# Side-chain swaps in an antibody Fv against a DUF4406 domain-containing protein

The target is a DUF4406 domain-containing protein, with the sequence: MNRKPTIYVAGPMRGFENYNYPAFDRCSRVLRDQGWQVINPAELDRDAGKPTSTSYDFDPDNNYEDHEFMRNALKRDMVAICDDCTAIYMMSGWEKSKGANAELALARALGIKVFYEAPLPK

The starting Fv, with VH and VL each numbered sequentially, is: VH: QVQLVQSGAEVKKPGSSVKVSCKASGGSISSYNISWVRQAPGQGLEWMGGIDPIYGKINYAQKFQGRVTITADESTSTAYMELSSLRSEDTAVYYCARMNIVRNGLQFWGQGTLVTVSS VL: DIVMTQSPDSLAVSLGERATINCKSSQSLVSSDGQNIFLAWYQQKPGQPPKLLIYWASTRASGVPDRFSGSGSGTDFTLTISSLQAEDVAVYYCQQSYSSPYTFGQGTKVEIK

This is the structural model for those sequences.
Amino acid sequence: MNRKPTIYVAGPMRGFENYNYPAFDRCSRVLRDQGWQVINPAELDRDAGKPTSTSYDFDPDNNYEDHEFMRNALKRDMVAICDDCTAIYMMSGWEKSKGANAELALARALGIKVFYEAPLPK
Amino acid sequence: QVQLVQSGAEVKKPGSSVKVSCKASGGSISSYNISWVRQAPGQGLEWMGGIDPIYGKINYAQKFQGRVTITADESTSTAYMELSSLRSEDTAVYYCARMNIVRNGLQFWGQGTLVTVSS
Amino acid sequence: DIVMTQSPDSLAVSLGERATINCKSSQSLVSSDGQNIFLAWYQQKPGQPPKLLIYWASTRASGVPDRFSGSGSGTDFTLTISSLQAEDVAVYYCQQSYSSPYTFGQGTKVEIK
């Protein structure tokens, strides 16, 4: 039985205004319009409760609540990739995101399809 | 399925402006990665600009910066390209096309709009 | 801007013979991890809009015949028509989608000899 085409959106959140959630949401909308079921970590973060730190102040190395949020979010996201996804979509800027790179490595290990957004102009 | 229908041919004088429309036949225009591409008679394709819906940016090729304006109207599912200060070398067929963001290619194209600039 | 240069500008090939079109970019079109290539090929017949043939340098779009193949990586790319048919008479364009502006090559006109 083949899984339904489900794509996970990976990309940078830390250091972007509003954790880059608007870009994740717009990417998800475009992908849904193109026929994908979409796992959007910005939606998952909102469902779990957003971080209390701003995206610029988020510091999981030195802040306990940020550390716990990061661990829980990554666990949740990795489980979704393993259980539900047939593909992963790498948003522009993924190269500098530790979370996005971890998710990409998982996707490669699982043999799911990897797709890339075109890089933004420098 | 996805169709992009453009406005009709136009004849313009030098120094004037033209606004070409591109109506999408499904979905929200805000989710379309629309590019505008022109082709002068007997010449190649030239990318003019486009909307990146993911980061909410409109990008213009430097050649057209300052003369081209790309907009969209959600209520009518229509994208627009306006080119100002027209010259005879702006005579071309103008296309809208939708990028498939997974494949990174312009998958769906409008029929083209001939704009003729002559005195 | 990334400059895309095609060769030749025109090409005449006998029916059933191989046609080869080259495209060179002024910088690499490969993602930083080496896994994606932001290069597409288009076919344009007279009076028609372009049609996407190949994406990711080598993947055929839906409905494109097997005689069309794309290859290459980095900065050097090739479109091959293994056995030219009458309906393949067209102008062919490469395009990079690596960095805005998403520039096209100048085009290669393919004709029957």

All structures and outcomes described here are computed predictions, and none has been measured.

## 1. VH S31T and VH D52N

VH S31, in CDR-H1, lies against target R29 and V30 and hydrogen-bonds to target D33. VH D52, in CDR-H2, sits near the like charge of target E117.

The pair is predicted to be harmless but no better, so the starting design remains the current lead. VH T31 holds no lasting contact, VH N52 only grazes target E117 and L120, and VH P53 loses its backbone hydrogen bond to target R26. Relief of charge repulsion may offset these losses.

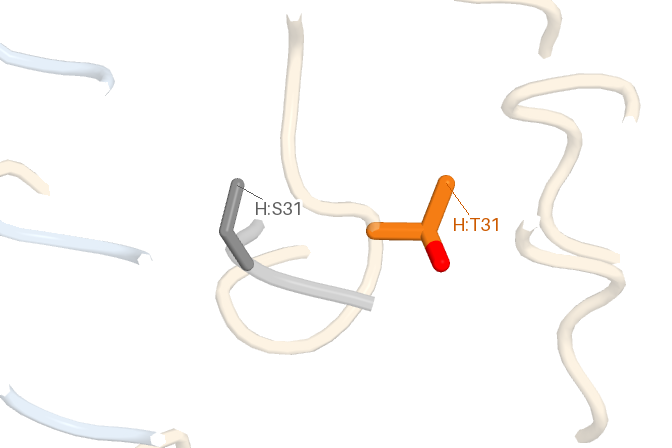
VH S31T, with the old binder laid onto the new pose: the old side chain is gray and the new one orange, while target residues, blue in close-ups, are too distant to appear here. In every panel, a dashed line is a polar contact in that particular model; the text counts only contacts that most of the models share.

## 2. VH Y55G and VL D33W

VH Y55, in CDR-H2, hydrogen-bonds to target N20 and the S92 backbone, amid target A23, M91, E117 and L120. VL D33, in CDR-L1, forms a salt bridge with target R108 and a hydrogen bond with target Y116.

The calculation strongly disfavors this mutant and cannot place it reliably on the target. Glycine removes a ring and its hydroxyl, while tryptophan replaces a complementary charge with bulk. Either could be responsible.

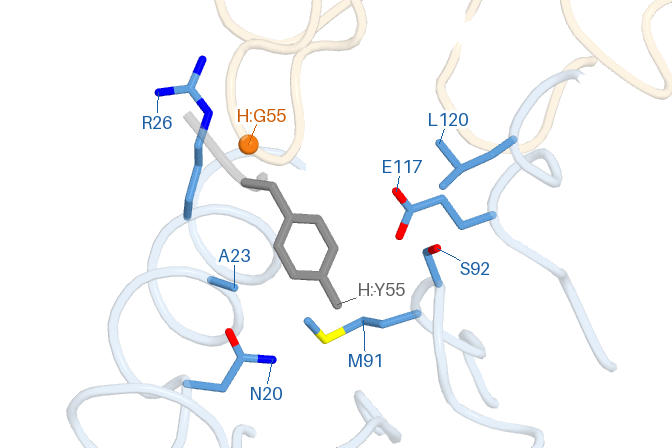
VH Y55G beside target N20, A23, M91, S92, E117 and L120.

## 3. VH N100S and VL N36R

VH N100, in CDR-H3, brushes target Q34, while VL N36, in CDR-L1, rests against target Y116.

These swaps are expected to hurt badly. No dependable arrangement of the complex emerges, so contacts cannot supply a reason. A long, charged arginine may fit poorly where the compact amide sits, or serine may be too short to do the work of VH N100.

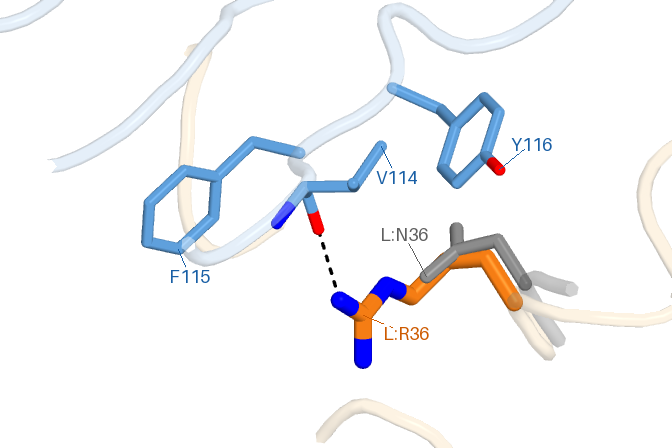
VL N36R beside target V114, F115 and Y116.

## 4. VL Q35E

VL Q35, in CDR-L1, leans on Y116 in a strand of the target. The swap keeps its shape and adds a negative charge.

The modelled interface improves greatly, and this mutant becomes the current lead. VL E35 makes a backbone hydrogen bond to target K113 and contacts target V114. An acid plausibly suits the neighborhood of target R108 and K113. Contacts also shift farther away: VH I54 gains target Y89 and M91, and VH Y32 gains target R26, while VH S31 lets go of the target helix.

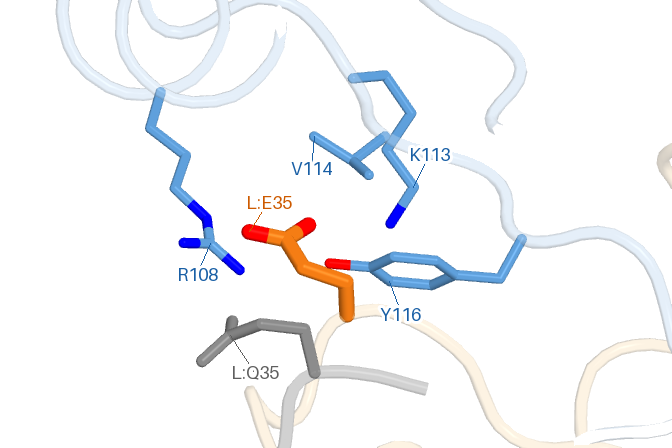
VL Q35E among target R108, K113, V114 and Y116.

## 5. VH P53M

In the current lead, VH P53 of CDR-H2 makes only glancing contact with target R26 and V30.

Methionine is predicted to be very harmful. Although VH M53 makes a backbone hydrogen bond to target R26, VH I54 loses target Y89, and VH Y55 loses its hydrogen bonds to target N20 and S92. The rigid proline probably holds the loop in a shape that positions these neighbors.

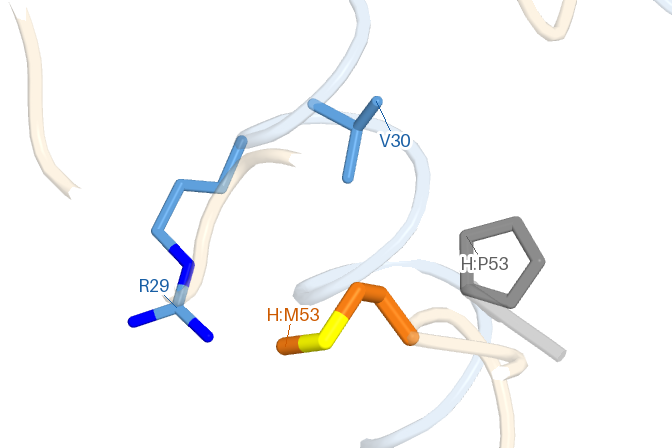
VH P53M beside target R29 and V30.

## 6. VL S31L, VL F38L and VL Y98I

In CDR-L1, VL S31 touches target Y116, and VL F38 covers target A118 and L120. VL Y98, in CDR-L3, lies against target L120, and their backbones share a hydrogen bond.

The modelled interface deteriorates sharply. VL L31 still meets target Y116, but VL L38 falls out of contact and VL I98 only skims target P119. VL D33 also loses its hydrogen bond to target Y116. Broad rings may cover this target loop better than branched chains do, though no swap is isolated.

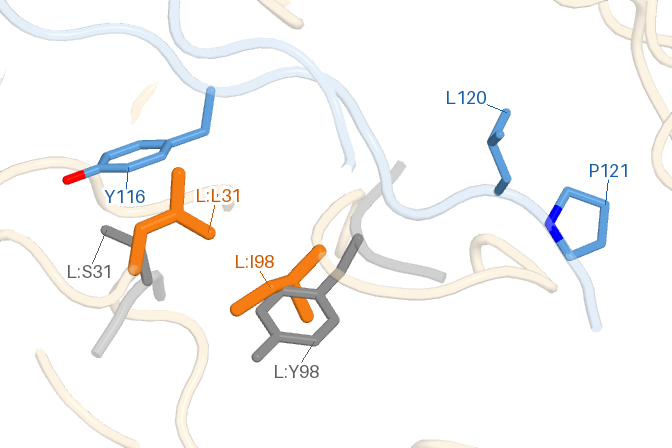
VL Y98I and VL S31L with target Y116, L120 and P121.

## 7. VH S28Y, VH Y32F and VL F38L

In CDR-H1, VH S28 hydrogen-bonds to target D33 and VH Y32 rests on target R26. VL F38 contacts target A118 and L120.

This combination is heavily disfavored by the calculation. VH Y28 merely brushes target R29 and D33, neither VH F32 nor VL L38 keeps a stable contact, and VL Y98 loses its backbone bond to target L120. Leucine again seems too short at VL 38, but the VH swaps may share the blame.

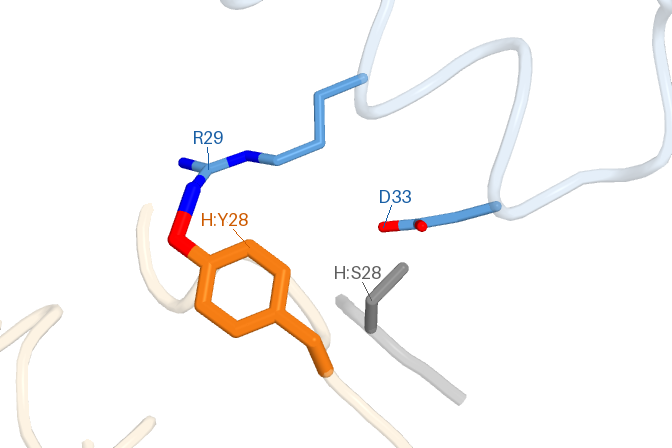
VH S28Y beside target R29 and D33.

## 8. VL S31N

The small VL S31 sits against the ring of target Y116, and the swap puts a longer amide there.

Asparagine is expected to hurt considerably. It still touches target Y116, while across the interface VH Y32 loses target R26 and VH I54 loses target M91. The local contacts do not explain the result, although the amide may nudge the whole Fv into a poorer fit.

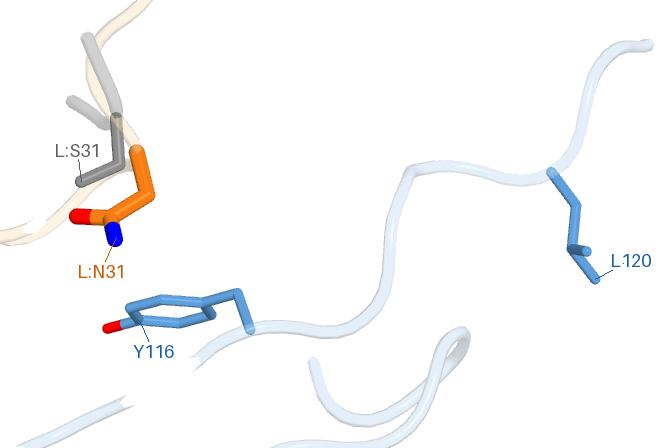
VL S31N with target Y116 and L120.

## 9. VH D52N and VL S31T

VH D52 still faces the negative charge of target E117, and VL S31 adjoins target Y116.

Together the swaps are predicted to be very harmful, so the current lead keeps only VL Q35E. VH N52 hydrogen-bonds to target E117 and touches target L120, while VL T31 retains target Y116. Neither looks damaging locally. However, VL F38 loses target L120 and VL Y98 loses its backbone bond to that residue, so the cost may lie in how this combination seats the target loop.

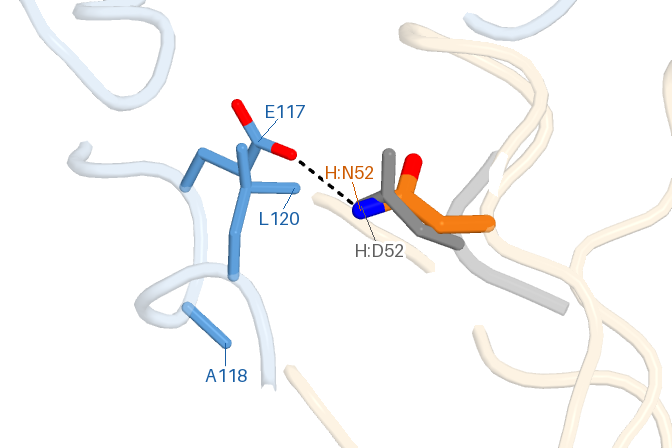
VH D52N near target E117, A118 and L120.

## 10. VH R98L and VH N100G

Both positions belong to CDR-H3. VH R98 lightly contacts target D33, and VH N100 now hydrogen-bonds to target Q34.

The mutant is strongly disfavored, and its placement on the target is too uncertain to read contacts from. Glycine removes the bonding amide and adds flexibility, while leucine removes a charge at the loop's base. Either might unsettle CDR-H3.

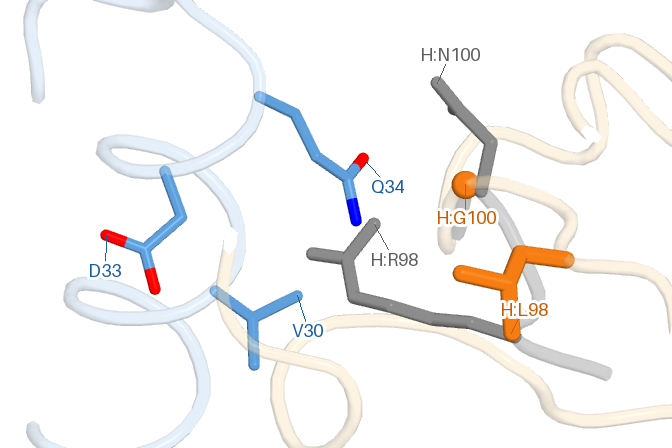
VH N100G and VH R98L with target V30, D33 and Q34.

## 11. VH S31Y, VL S31T and VL S100L

VH S31 has no persistent partner in the current lead. VL S31 touches target Y116, and VL S100, in CDR-L3, just reaches target P119.

The set is predicted to be helpful, and all three swaps join VL Q35E in the current lead. VH Y31 lies against target R26 and R29, VL L100 settles on target P119, and VL T31 keeps target Y116. Added nonpolar contact with the arginine stems and the proline ring may outweigh the departure of VH I54 from target Y89 and M91. No single swap can take the credit.

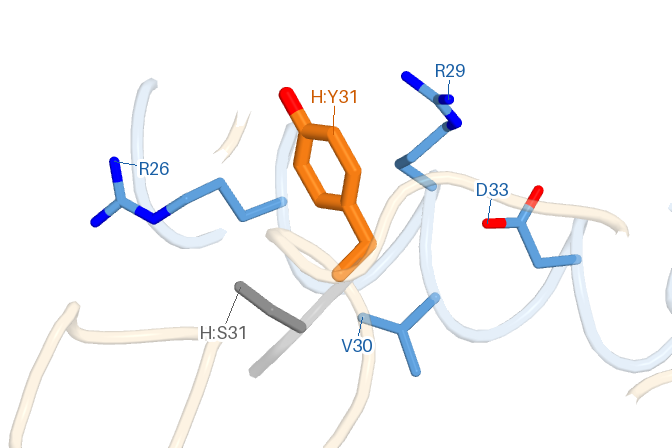
VH S31Y with target R26, R29, V30 and D33, the old binder laid onto the new pose.

## 12. VH D52N and VH Q107E

VH D52 remains close to the acidic target E117. VH Q107, in CDR-H3, has no regular contact with the target.

The calculation favors this mutant, and both swaps are carried forward. VH N52 hydrogen-bonds to target E117, while VH E107 stays off the interface. VH I54 gains target Y89, M91 and E117, as VH Y55 gives up the latter two. Turning repulsion into a hydrogen bond is a plausible gain. Yet VH D52N also appears in mutants 1 and 9, which bring no improvement, so any benefit seems to depend on context, and VH Q107E may contribute indirectly.

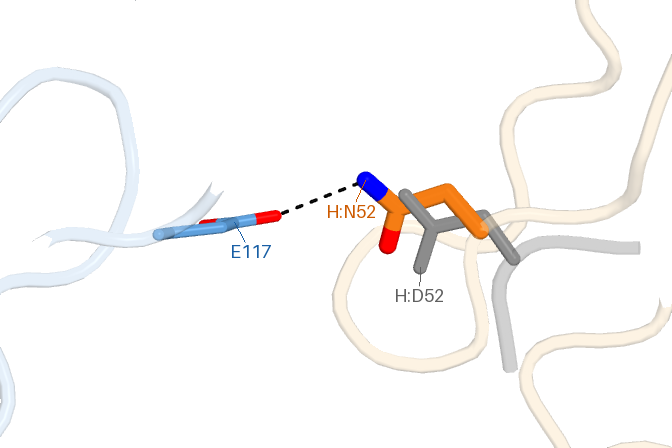
VH D52N beside target E117.

## 13. VH Y31E, VL D33W and VL N36R

VH Y31 spans target R26, R29 and V30. VL D33 pairs with target R108 and hydrogen-bonds to target Y116, while VL N36 bonds to the target backbone at V114 and Y116.

The modelled interface deteriorates severely. VH E31 keeps only target R29 and sits near the like charge of target D33. VL W33 touches target R108 without a salt bridge, and VL R36 lacks the backbone bond to target Y116. VL E35 takes over the salt bridge, apparently without making up for these losses.

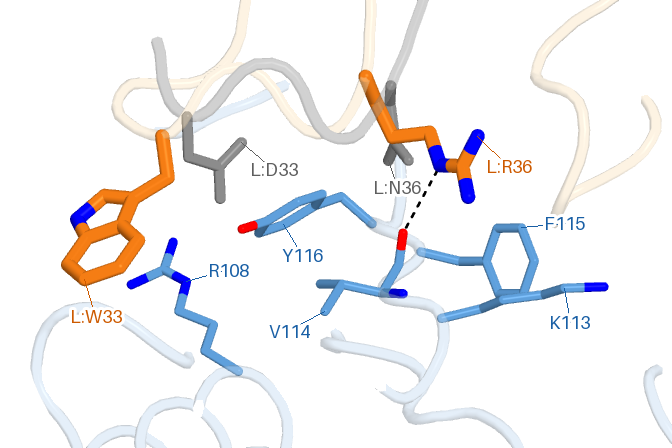
VL N36R and VL D33W with target R108, K113, V114, F115 and Y116.

## 14. VL Y98F

VL Y98 rests against target L120 and bonds to it backbone to backbone. The swap removes only the ring's hydroxyl.

The change is predicted to be harmless, with no clear gain, and the current lead keeps its tyrosine. VL F98 preserves both interactions, which suggests that the hydroxyl contributes little.

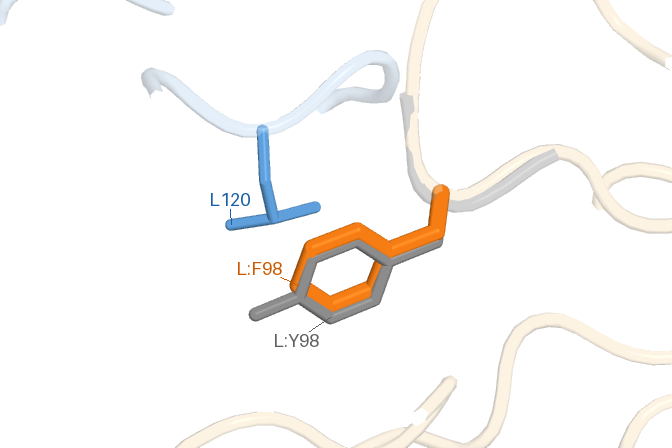
VL Y98F beside target L120.

## 15. VH I54Y, VL E35K and VL Y102D

VH I54 nestles among target A23, C27, Y89, M91 and E117. VL E35 runs along target K113, V114 and Y116, and VL Y102, in CDR-L3, meets target P119.

These swaps are expected to hurt greatly. VH Y54 hydrogen-bonds to target E117 but loses target A23, Y89 and M91, and VH N52 loses its own bond to that glutamate. VL K35 and VL D102 both disengage. Possible causes include excess bulk in a snug site, a positive charge near basic target residues, and the loss of a ring against proline.

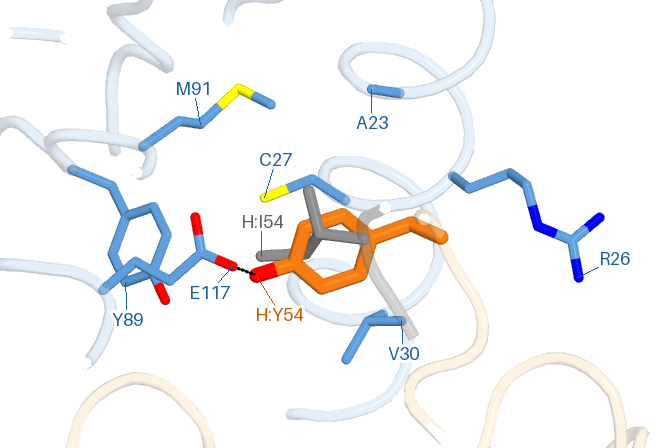
VH I54Y among target A23, R26, C27, V30, Y89, M91 and E117.

## 16. VH V102Y

VH V102, in CDR-H3, fits against the aromatic cluster of target W36, Y89 and F115.

Tyrosine is strongly disfavored by the calculation, and the current lead stands. The ring reaches target L31 and Q34 and keeps target W36 and F115, but loses target Y89. VH I54 also loses target Y89, and VH N52 no longer bonds to target E117. The larger side chain probably shifts CDR-H2 out of its close fit.

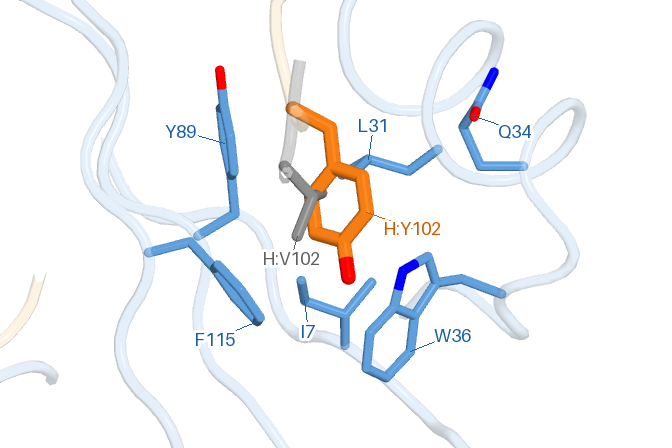
VH V102Y among target I7, L31, Q34, W36, Y89 and F115.

## The final design and what the target wants

The best design is mutant 12, which the calculation favors by a wide margin over the start and models with a confident interface. It carries VH S31Y, D52N and Q107E, with VL S31T, Q35E and S100L.

Its sequence is: VH: QVQLVQSGAEVKKPGSSVKVSCKASGGSISYYNISWVRQAPGQGLEWMGGINPIYGKINYAQKFQGRVTITADESTSTAYMELSSLRSEDTAVYYCARMNIVRNGLEFWGQGTLVTVSS VL: DIVMTQSPDSLAVSLGERATINCKSSQSLVTSDGENIFLAWYQQKPGQPPKLLIYWASTRASGVPDRFSGSGSGTDFTLTISSLQAEDVAVYYCQQSYSLPYTFGQGTKVEIK

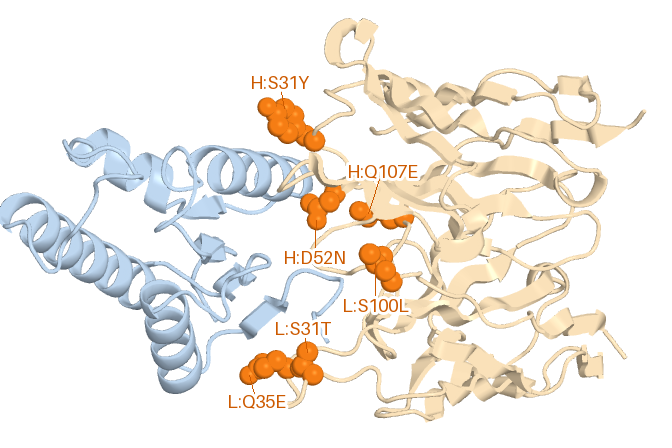
The whole final complex, with the target pale blue, the binder pale orange and the side chains that differ from the start as orange spheres.

On VH, the predictions favor compact hydrophobic side chains at I54, I101 and V102, gathered around target Y89 and the nearby helix. Around them sit a tyrosine at VH 31 against the target's arginines, a loop-shaping proline at VH 53, and hydrogen-bonding groups at VH Y55 and N100. A neutral amide at VH 52 suits target E117 in the final setting.

On VL, the predictions favor acids at 33 and 35 near target R108 and K113, a small hydroxyl-bearing residue at VL 31, and asparagine at VL 36 to bond with the target strand's backbone. The target loop from A118 to L120 is best covered by rings at VL 38, 98 and 102, along with leucine at VL 100. Tyrosine and phenylalanine serve about equally at VL 98.

The predictions disfavor large rings at VH 54 and 102, methionine at VH 53, asparagine at VL 31, loss of the CDR-L1 acids, and trimming of VH Y55, VH N100 or the VL rings. Many of these preferences come from combined swaps, so the firmest evidence is that for VL 31, 35 and 98 and VH 53 and 102, each of which is also changed alone.